Editing a minibinder against a ribonuclease P protein

The target was the ribonuclease P protein component from an endosymbiont of Pachyrhynchus infernalis: MKLNSFKKKYKLSFSYGKIISNNFFFKKSDFFKINYSNNNLNYPRLGIYISKKCIKLSNKRNLLKRLIREYFRINKYKIYNLDYILKLKYNFNFNYNYNIDYFKKDINKIFNFFIKRNI

The starting binder had 93 residues: MLELLKEFEEILKQDLSAEEVVDENEKFNDKLDKLFEKSGDDPLFILYKEEFIKVAKEYFDKYGDKLNENSPEYKSILYEFVSDLIKKLEKLE

The predicted pose of the binder on its target:
Amino acid sequence: MKLNSFKKKYKLSFSYGKIISNNFFFKKSDFFKINYSNNNLNYPRLGIYISKKCIKLSNKRNLLKRLIREYFRINKYKIYNLDYILKLKYNFNFNYNYNIDYFKKDINKIFNFFIKRNI
Amino acid sequence: MLELLKEFEEILKQDLSAEEVVDENEKFNDKLDKLFEKSGDDPLFILYKEEFIKVAKEYFDKYGDKLNENSPEYKSILYEFVSDLIKKLEKLE
Repeated sequence: MKLNSFKKKYKLSFSYGKIISNNFFFKKSDFFKINYSNNNLNYPRLGIYISKKCIKLSNKRNLLKRLIREYFRINKYKIYNLDYILKLKYNFNFNYNYNIDYFKKDINKIFNFFIKRNI
Repeated sequence: MLELLKEFEEILKQDLSAEEVVDENEKFNDKLDKLFEKSGDDPLFILYKEEFIKVAKEYFDKYGDKLNENSPEYKSILYEFVSDLIKKLEKLE
């Protein structure tokens, strides 16, 4: 027995998100990139990373996180049981006149691949 | 989707730098995303997506952190994944 198993600490450590966020399994939208990995759970998990370099004001970062978490909470029964790391793209400029509906549409877009569908 | 995968498999046979492999994977994912967007709820493309995710889960379990773009094994694992997925999708037809 020489295989490294994923230890419980990797699921809770800062390095776990880094491993996922640089793998070759990802999707992109206008504002976001999402990487994903397997989990051994009966439910999906989500990490959200929004850099100060992308959005300087903490209240705006927190607002965006809440929008993403709300989408995830409402749709979790339809989302594949994977671990997701969602990042705001660095080249995004979050202006004070930005339309919240545009973010909501793009949140739908980034998760669309991961919605289970019936034939 | 098979045509796109076979095109990418051929690109991955080339002598590419680590940076070039990452860039080509980005281009491949962009093309794949557009294809799934156009296909909507086509039953064949729903099956392709299910198989893609199934194989991806196997590769997460098998390789873990070696899937990272900084891993020396990144290119070889990506090639293996694409080849394996091609074989699996051919069986769906």

The site combined aromatic patches with basic side chains. Target Phe24 and Phe25 met the binder's third and fourth helices and the loop between them, while target Tyr80 and Phe113 lay against the third helix. Acidic residues on the binder's second helix paired with target Lys27, Lys28 and Lys33.

All structures and changes in binding were computed, not measured. Each step was made on, and compared with, the best design so far, called the baseline.

1. D61K and N68E changed binder Asp61, which hydrogen-bonded to target Asn38, and Asn68, which grazed the target around Asn22. The result was a predicted loss, and the baseline stood. Glu68 settled against target Asn22, but Lys61 hardly reached Asn38, and salt bridges to target Lys28 and Lys33 disappeared. The missing Asn38 hydrogen bond may have contributed.

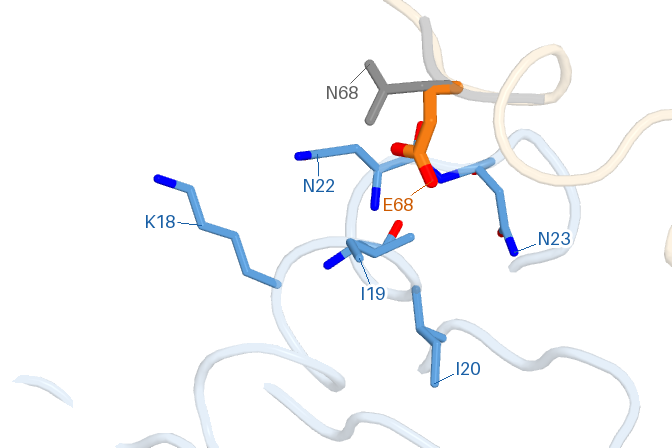
N68E beside target Lys18, Ile19, Asn22 and Asn23, with the old side chain gray, the new one orange and target residues blue. The close-ups each come from a single predicted structure, whose polar contacts are dashed; the description keeps to bonds found in a majority of the models.

2. K49A and F81L shortened two binder side chains. Lys49 lay against target Tyr80 and Phe113 and hydrogen-bonded to the backbone of Phe113 and Ile115, while Phe81 met target Phe24 and Phe25. A large predicted loss ruled the pair out. No reliable complex emerged, so either the lysine's bonds or the aromatic packing could have been the critical omission.

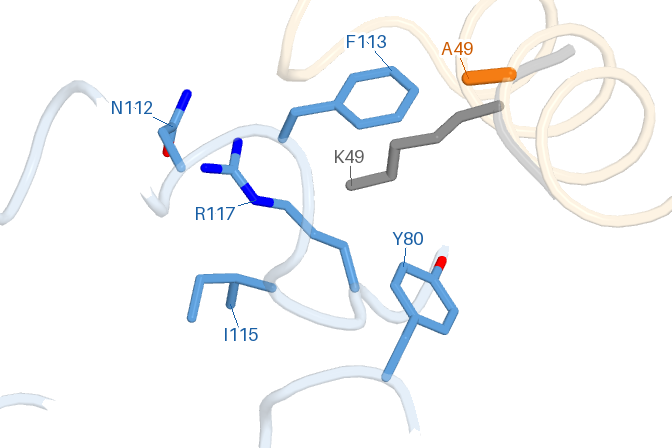
K49A, laid onto the baseline pose, near target Tyr80, Phe113 and Ile115.

3. L67T and I77V altered binder Leu67, a loop residue against target Phe24 and Phe25, and Ile77, which met Phe24 from the fourth helix. This brought a predicted gain and became the baseline. Both new residues kept those contacts, and Thr67 added a main-chain hydrogen bond with the backbone of target Phe24. Beta-branched threonine may have favored the extended shape such pairing needs, though the edits were not separated.

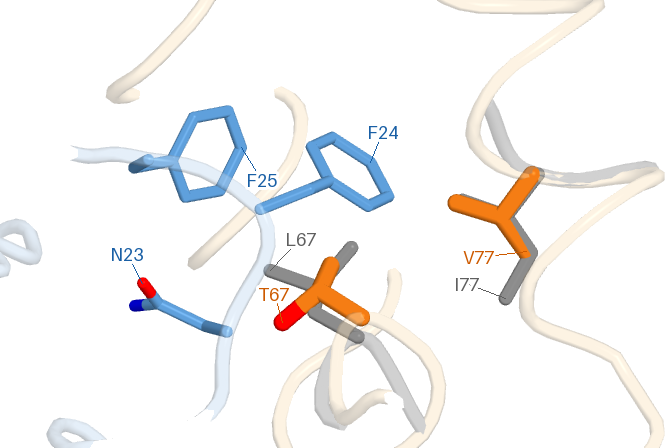
L67T and I77V with target Asn23, Phe24 and Phe25.

4. E50M and D61Y replaced two acids on the binder's third helix, which touched and hydrogen-bonded to target Tyr80 and Asn38, respectively. The pair was dropped after a predicted loss. Met50 and Tyr61 only brushed the target, and binder Phe60 lost contact with target Asn38. Hydrogen bonds had apparently been given up without useful packing in return.

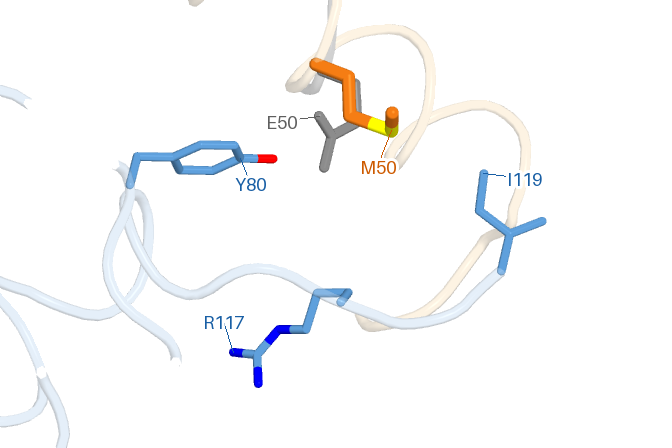
E50M near target Tyr80, Arg117 and Ile119.

5. F60S and D65I changed binder Phe60, which rested on target Phe25, Ser37 and Asn38, and Asp65, which skimmed target Ile19. A predicted gain made this the new baseline. Ser60 still touched target Phe25 and Ser37 and now hydrogen-bonded to the backbone of Asn38, while Ile65 stayed peripheral. A small hydroxyl group probably suited that backbone better than a ring, although D65I could have contributed.

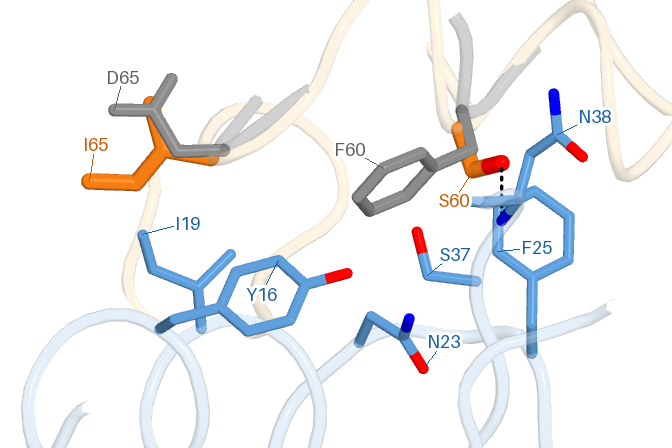
F60S and D65I with target Ile19, Phe25, Ser37 and Asn38.

6. F52Y added a hydroxyl to binder Phe52, which touched target Phe113, and S60F restored the ring where serine bonded to target Asn38. The outcome was a predicted loss, so neither was kept. Tyr52 held its contact, whereas Phe60 lay against target Phe25, Ser37 and Asn38 without the backbone hydrogen bond, the likeliest cost.

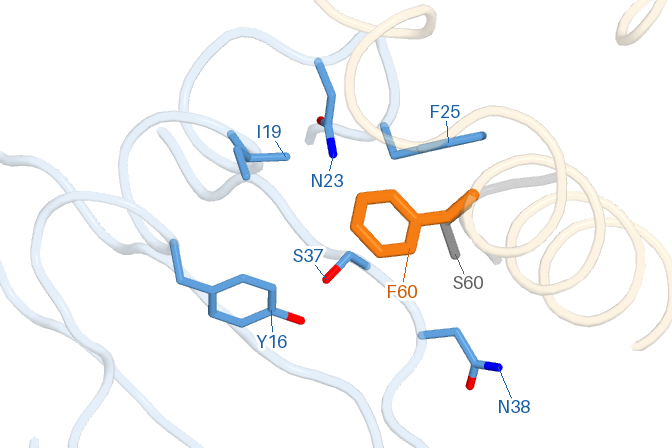
S60F beside target Phe25, Ser37 and Asn38.

7. L32Y and S60Y put tyrosines at binder Leu32, which scarcely reached target Lys27, and Ser60, the partner of target Asn38. The baseline stayed, as the pair gave a predicted loss. Tyr32 reached target Phe113, and Tyr60 packed as phenylalanine had, without the backbone bond. Its hydroxyl presumably sat too far out to replace serine's.

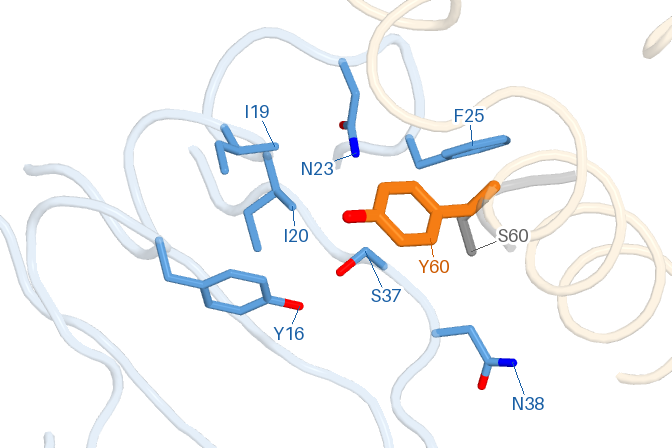
S60Y beside target Phe25, Ser37 and Asn38.

8. E50I and F52L replaced binder Glu50, hydrogen-bonded to target Tyr80, and Phe52, which leaned on target Phe113. Predicted binding was about the same, and the baseline was retained. Both new side chains made only glancing contact, but binder Asp33 gained a hydrogen bond to the backbone of target Lys28, and binder Ala56 met target Tyr36. Either the old contacts mattered little or the new ones compensated.

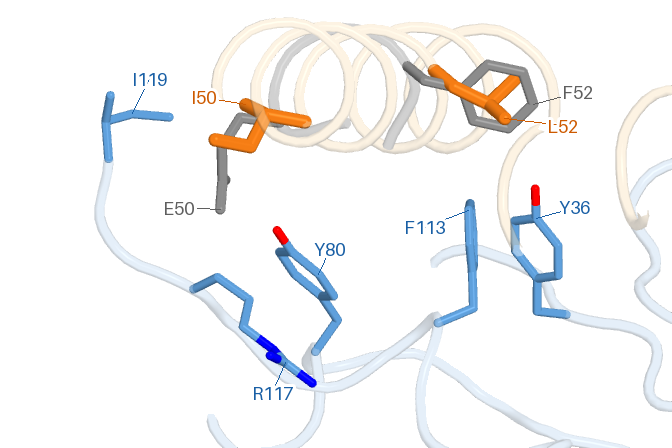
E50I and F52L with target Tyr36, Tyr80, Phe113 and Ile119.

9. F52L and N68D changed the binder's Phe52, against target Phe113, and Asn68, against target Asn22. There was no clear predicted gain or loss, and neither edit was adopted. Leu52 kept its packing this time, Asp68 loosened, and binder Glu37 formed a salt bridge with target Lys109. A ring at position 52 seemed dispensable.

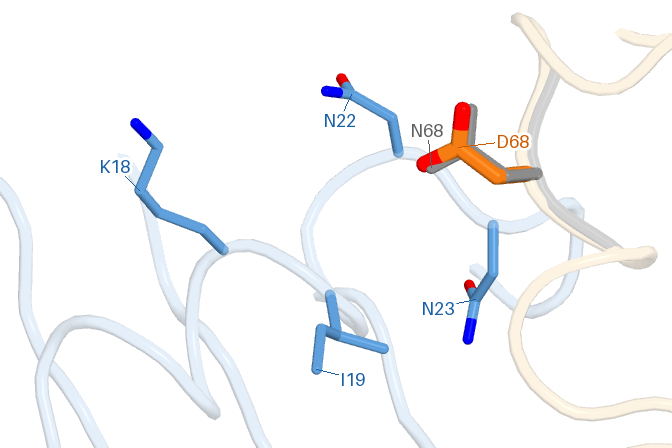
N68D near target Ile19, Asn22 and Asn23.

10. Y74M and V77T altered two residues of the binder's fourth helix, both touching target Phe24. The prediction hardly moved, leaving the baseline in place. Met74 and Thr77 both still met that ring, suggesting some freedom in side-chain choice. The salt bridges lost in step 1 vanished here too, so they probably did not explain that earlier result alone.

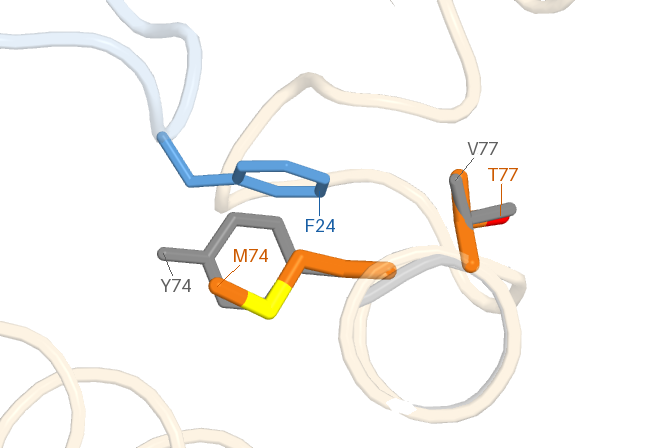
Y74M and V77T around target Phe24.

11. K49F and T67L put hydrophobic residues at binder Lys49, bonded to the backbone of target Phe113 and Ile115, and Thr67, paired with the backbone of target Phe24. The predicted loss was large, and both were discarded. Phe49 still touched target Phe113 and Leu67 target Phe24, but those hydrogen bonds were gone, and binder Phe52 and Ile53 came away from target Phe113. Nonpolar contact apparently could not replace the polar anchoring.

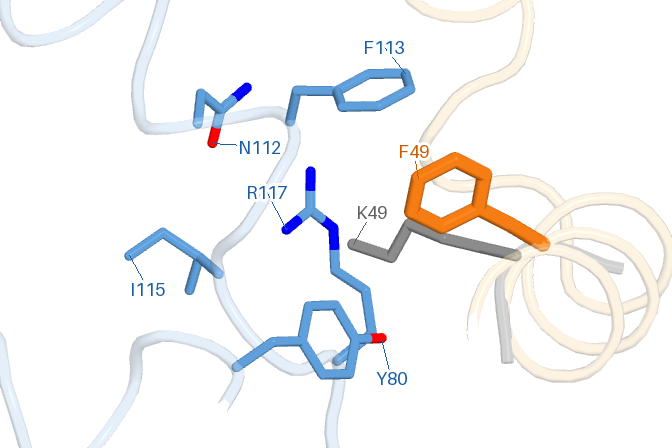
K49F with target Tyr80, Phe113 and Ile115.

12. N25G and L78M changed binder Asn25, which grazed target Phe24 and Phe26, and Leu78, which sat against target Phe24. With predicted binding essentially unchanged, the baseline stood. Gly25 remained marginal and Met78 preserved the packing, as might be expected of a flexible, similarly sized hydrophobic residue.

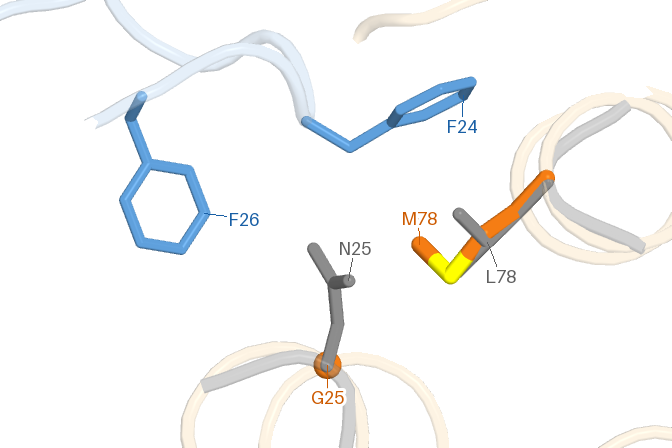
L78M and N25G near target Phe24 and Phe26.

13. N29W and N70Y introduced aromatics at binder Asn29, which lay on target Phe26, and Asn70, which had no lasting target contact. They produced a large predicted loss and were dropped. The binder shifted, Trp29 met target Lys18 instead, and salt bridges to target Lys28 and Lys33 broke. Since Tyr70 still made no steady contact, the bulky indole was the likelier cause.

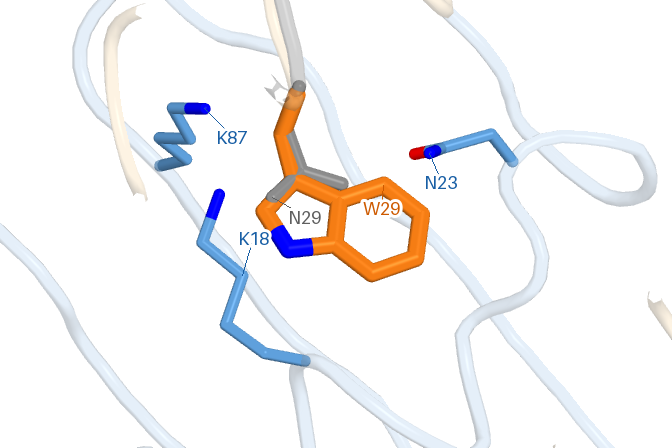
N29W, with the old binder laid onto the new pose, near target Lys18, Asn23 and Lys87.

14. L32F and S60T enlarged binder Leu32, at the edge of target Lys27, and Ser60, bonded to target Asn38. Predicted binding stayed level, and the edits were not carried forward. Phe32 engaged target Lys27 and Phe113, while Thr60 retained serine's contacts, including the backbone hydrogen bond. This supported a preference for a short hydroxyl side chain at 60.

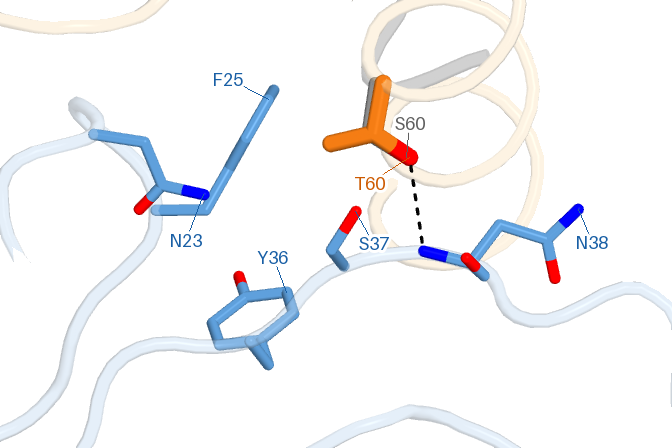
S60T beside target Phe25, Ser37 and Asn38.

15. D33S and F81A trimmed binder Asp33, salt-bridged to target Lys27, and Phe81, which contacted target Phe24 and Phe25. A large predicted loss followed, and the baseline remained. The binder could not be placed reliably, leaving no contacts to interpret. As in step 2, removing the Phe81 ring was a plausible cause, but the accompanying edit could not be excluded.

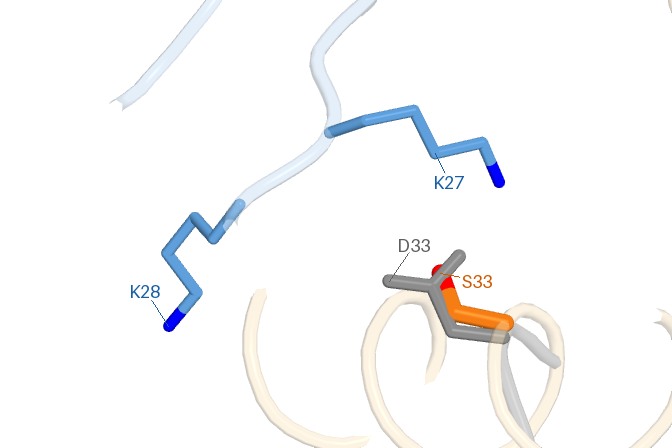
D33S, laid onto the baseline pose, near target Lys27 and Lys28.

16. S60K and I65M lengthened binder Ser60, bonded to target Asn38, and Ile65, which brushed target Ile19. The pair was rejected with a large predicted loss. Lys60 touched target Phe25 and Ser37 but lacked the backbone bond, and Met65 remained peripheral. Placing a long, positive side chain against this basic target may have added to the cost.

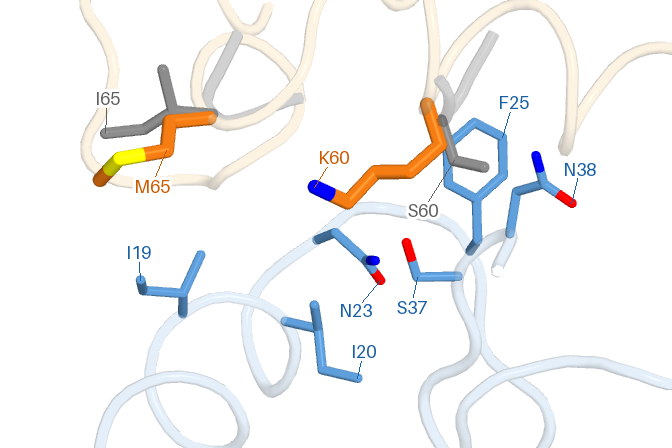
S60K and I65M with target Ile19, Phe25, Ser37 and Asn38.

17. T67Y and F81M changed two binder residues touching target Phe24 and Phe25, with Thr67 also pairing with the Phe24 backbone. This gave a large predicted loss and was not kept. Met81 still met both rings, but Tyr67 lost the backbone bond and most of its contact, and binder Glu69 stopped packing against target Asn22. A disturbed loop was a likely reason, perhaps compounded by the missing ring at 81.

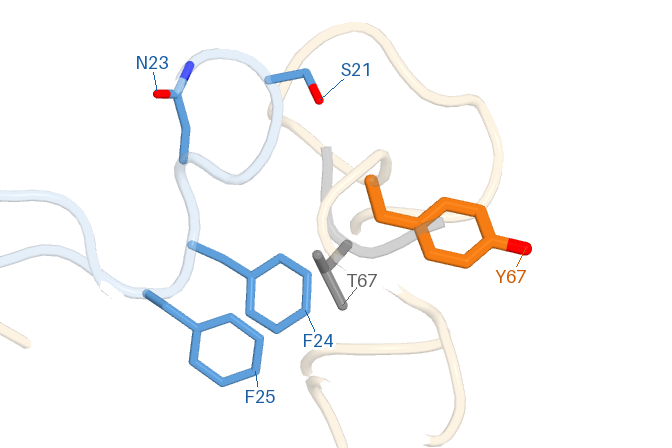
T67Y near target Asn23, Phe24 and Phe25.

18. N25E and I53V altered binder Asn25, lightly touching target Phe24 and Phe26, and Ile53, seated against target Tyr80 and Phe113. The predicted loss was large, so the baseline held. With no dependable model of the complex, contacts could not explain it. Valine may have underfilled the space beside the rings, though the new glutamate could also have been responsible.

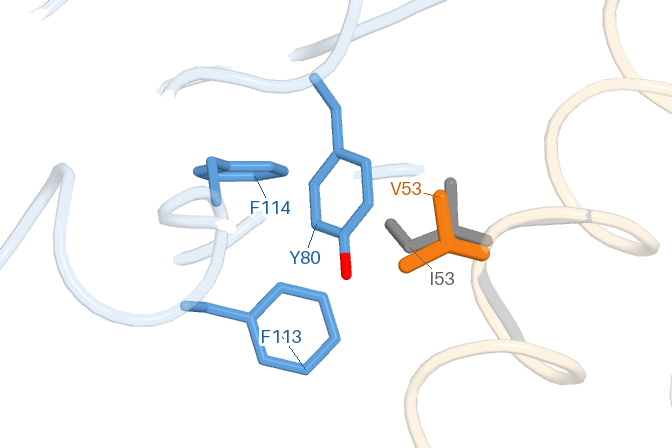
I53V, laid onto the baseline pose, near target Tyr80, Phe113 and Phe114.

The best design was the baseline set in step 5, carrying F60S, D65I, L67T and I77V, with a large predicted gain over the start: MLELLKEFEEILKQDLSAEEVVDENEKFNDKLDKLFEKSGDDPLFILYKEEFIKVAKEYSDKYGIKTNENSPEYKSVLYEFVSDLIKKLEKLE

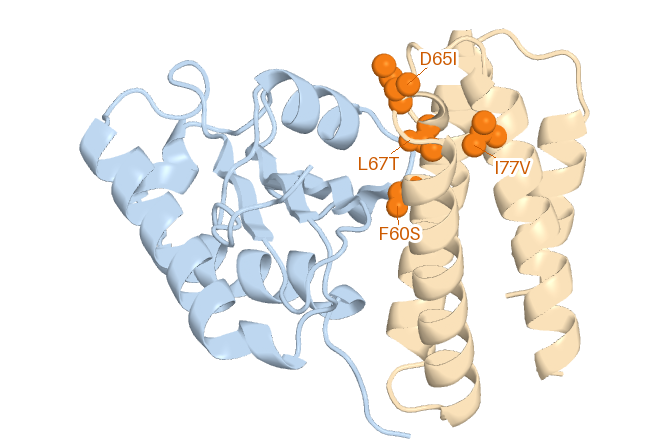
The final complex, with the target pale blue, the binder pale orange and side chains that differ from the start as orange spheres.

The predictions favored a binder that covered the target's aromatic patches and hydrogen-bonded to nearby backbone. Because edits came in pairs, each position's role remains an inference. The best-supported preference was for serine or threonine at binder position 60, reaching the backbone of target Asn38, with Asp61 bonding to the same residue. Around target Phe24 and Phe25, the favored binder residues were Thr67, with its backbone pairing, and an aromatic Phe81. At target Tyr80 and Phe113, they were a full-sized hydrophobic Ile53 and Lys49, whose aliphatic stem can lie on rings while its amine reaches backbone carbonyls. Binder Glu26, Asp30, Asp33 and Asp41 complemented the target's positive charge, although not every salt bridge seemed necessary.

Binder positions 52, 74, 77 and 78 accepted some substitutions with little predicted change. The predictions argued against long or aromatic side chains at 60, bulky residues at 29 or 67, and giving up Lys49, Asp61 or Phe81. Above all, they disfavored trading a hydrogen bond to the target's backbone for more hydrophobic bulk.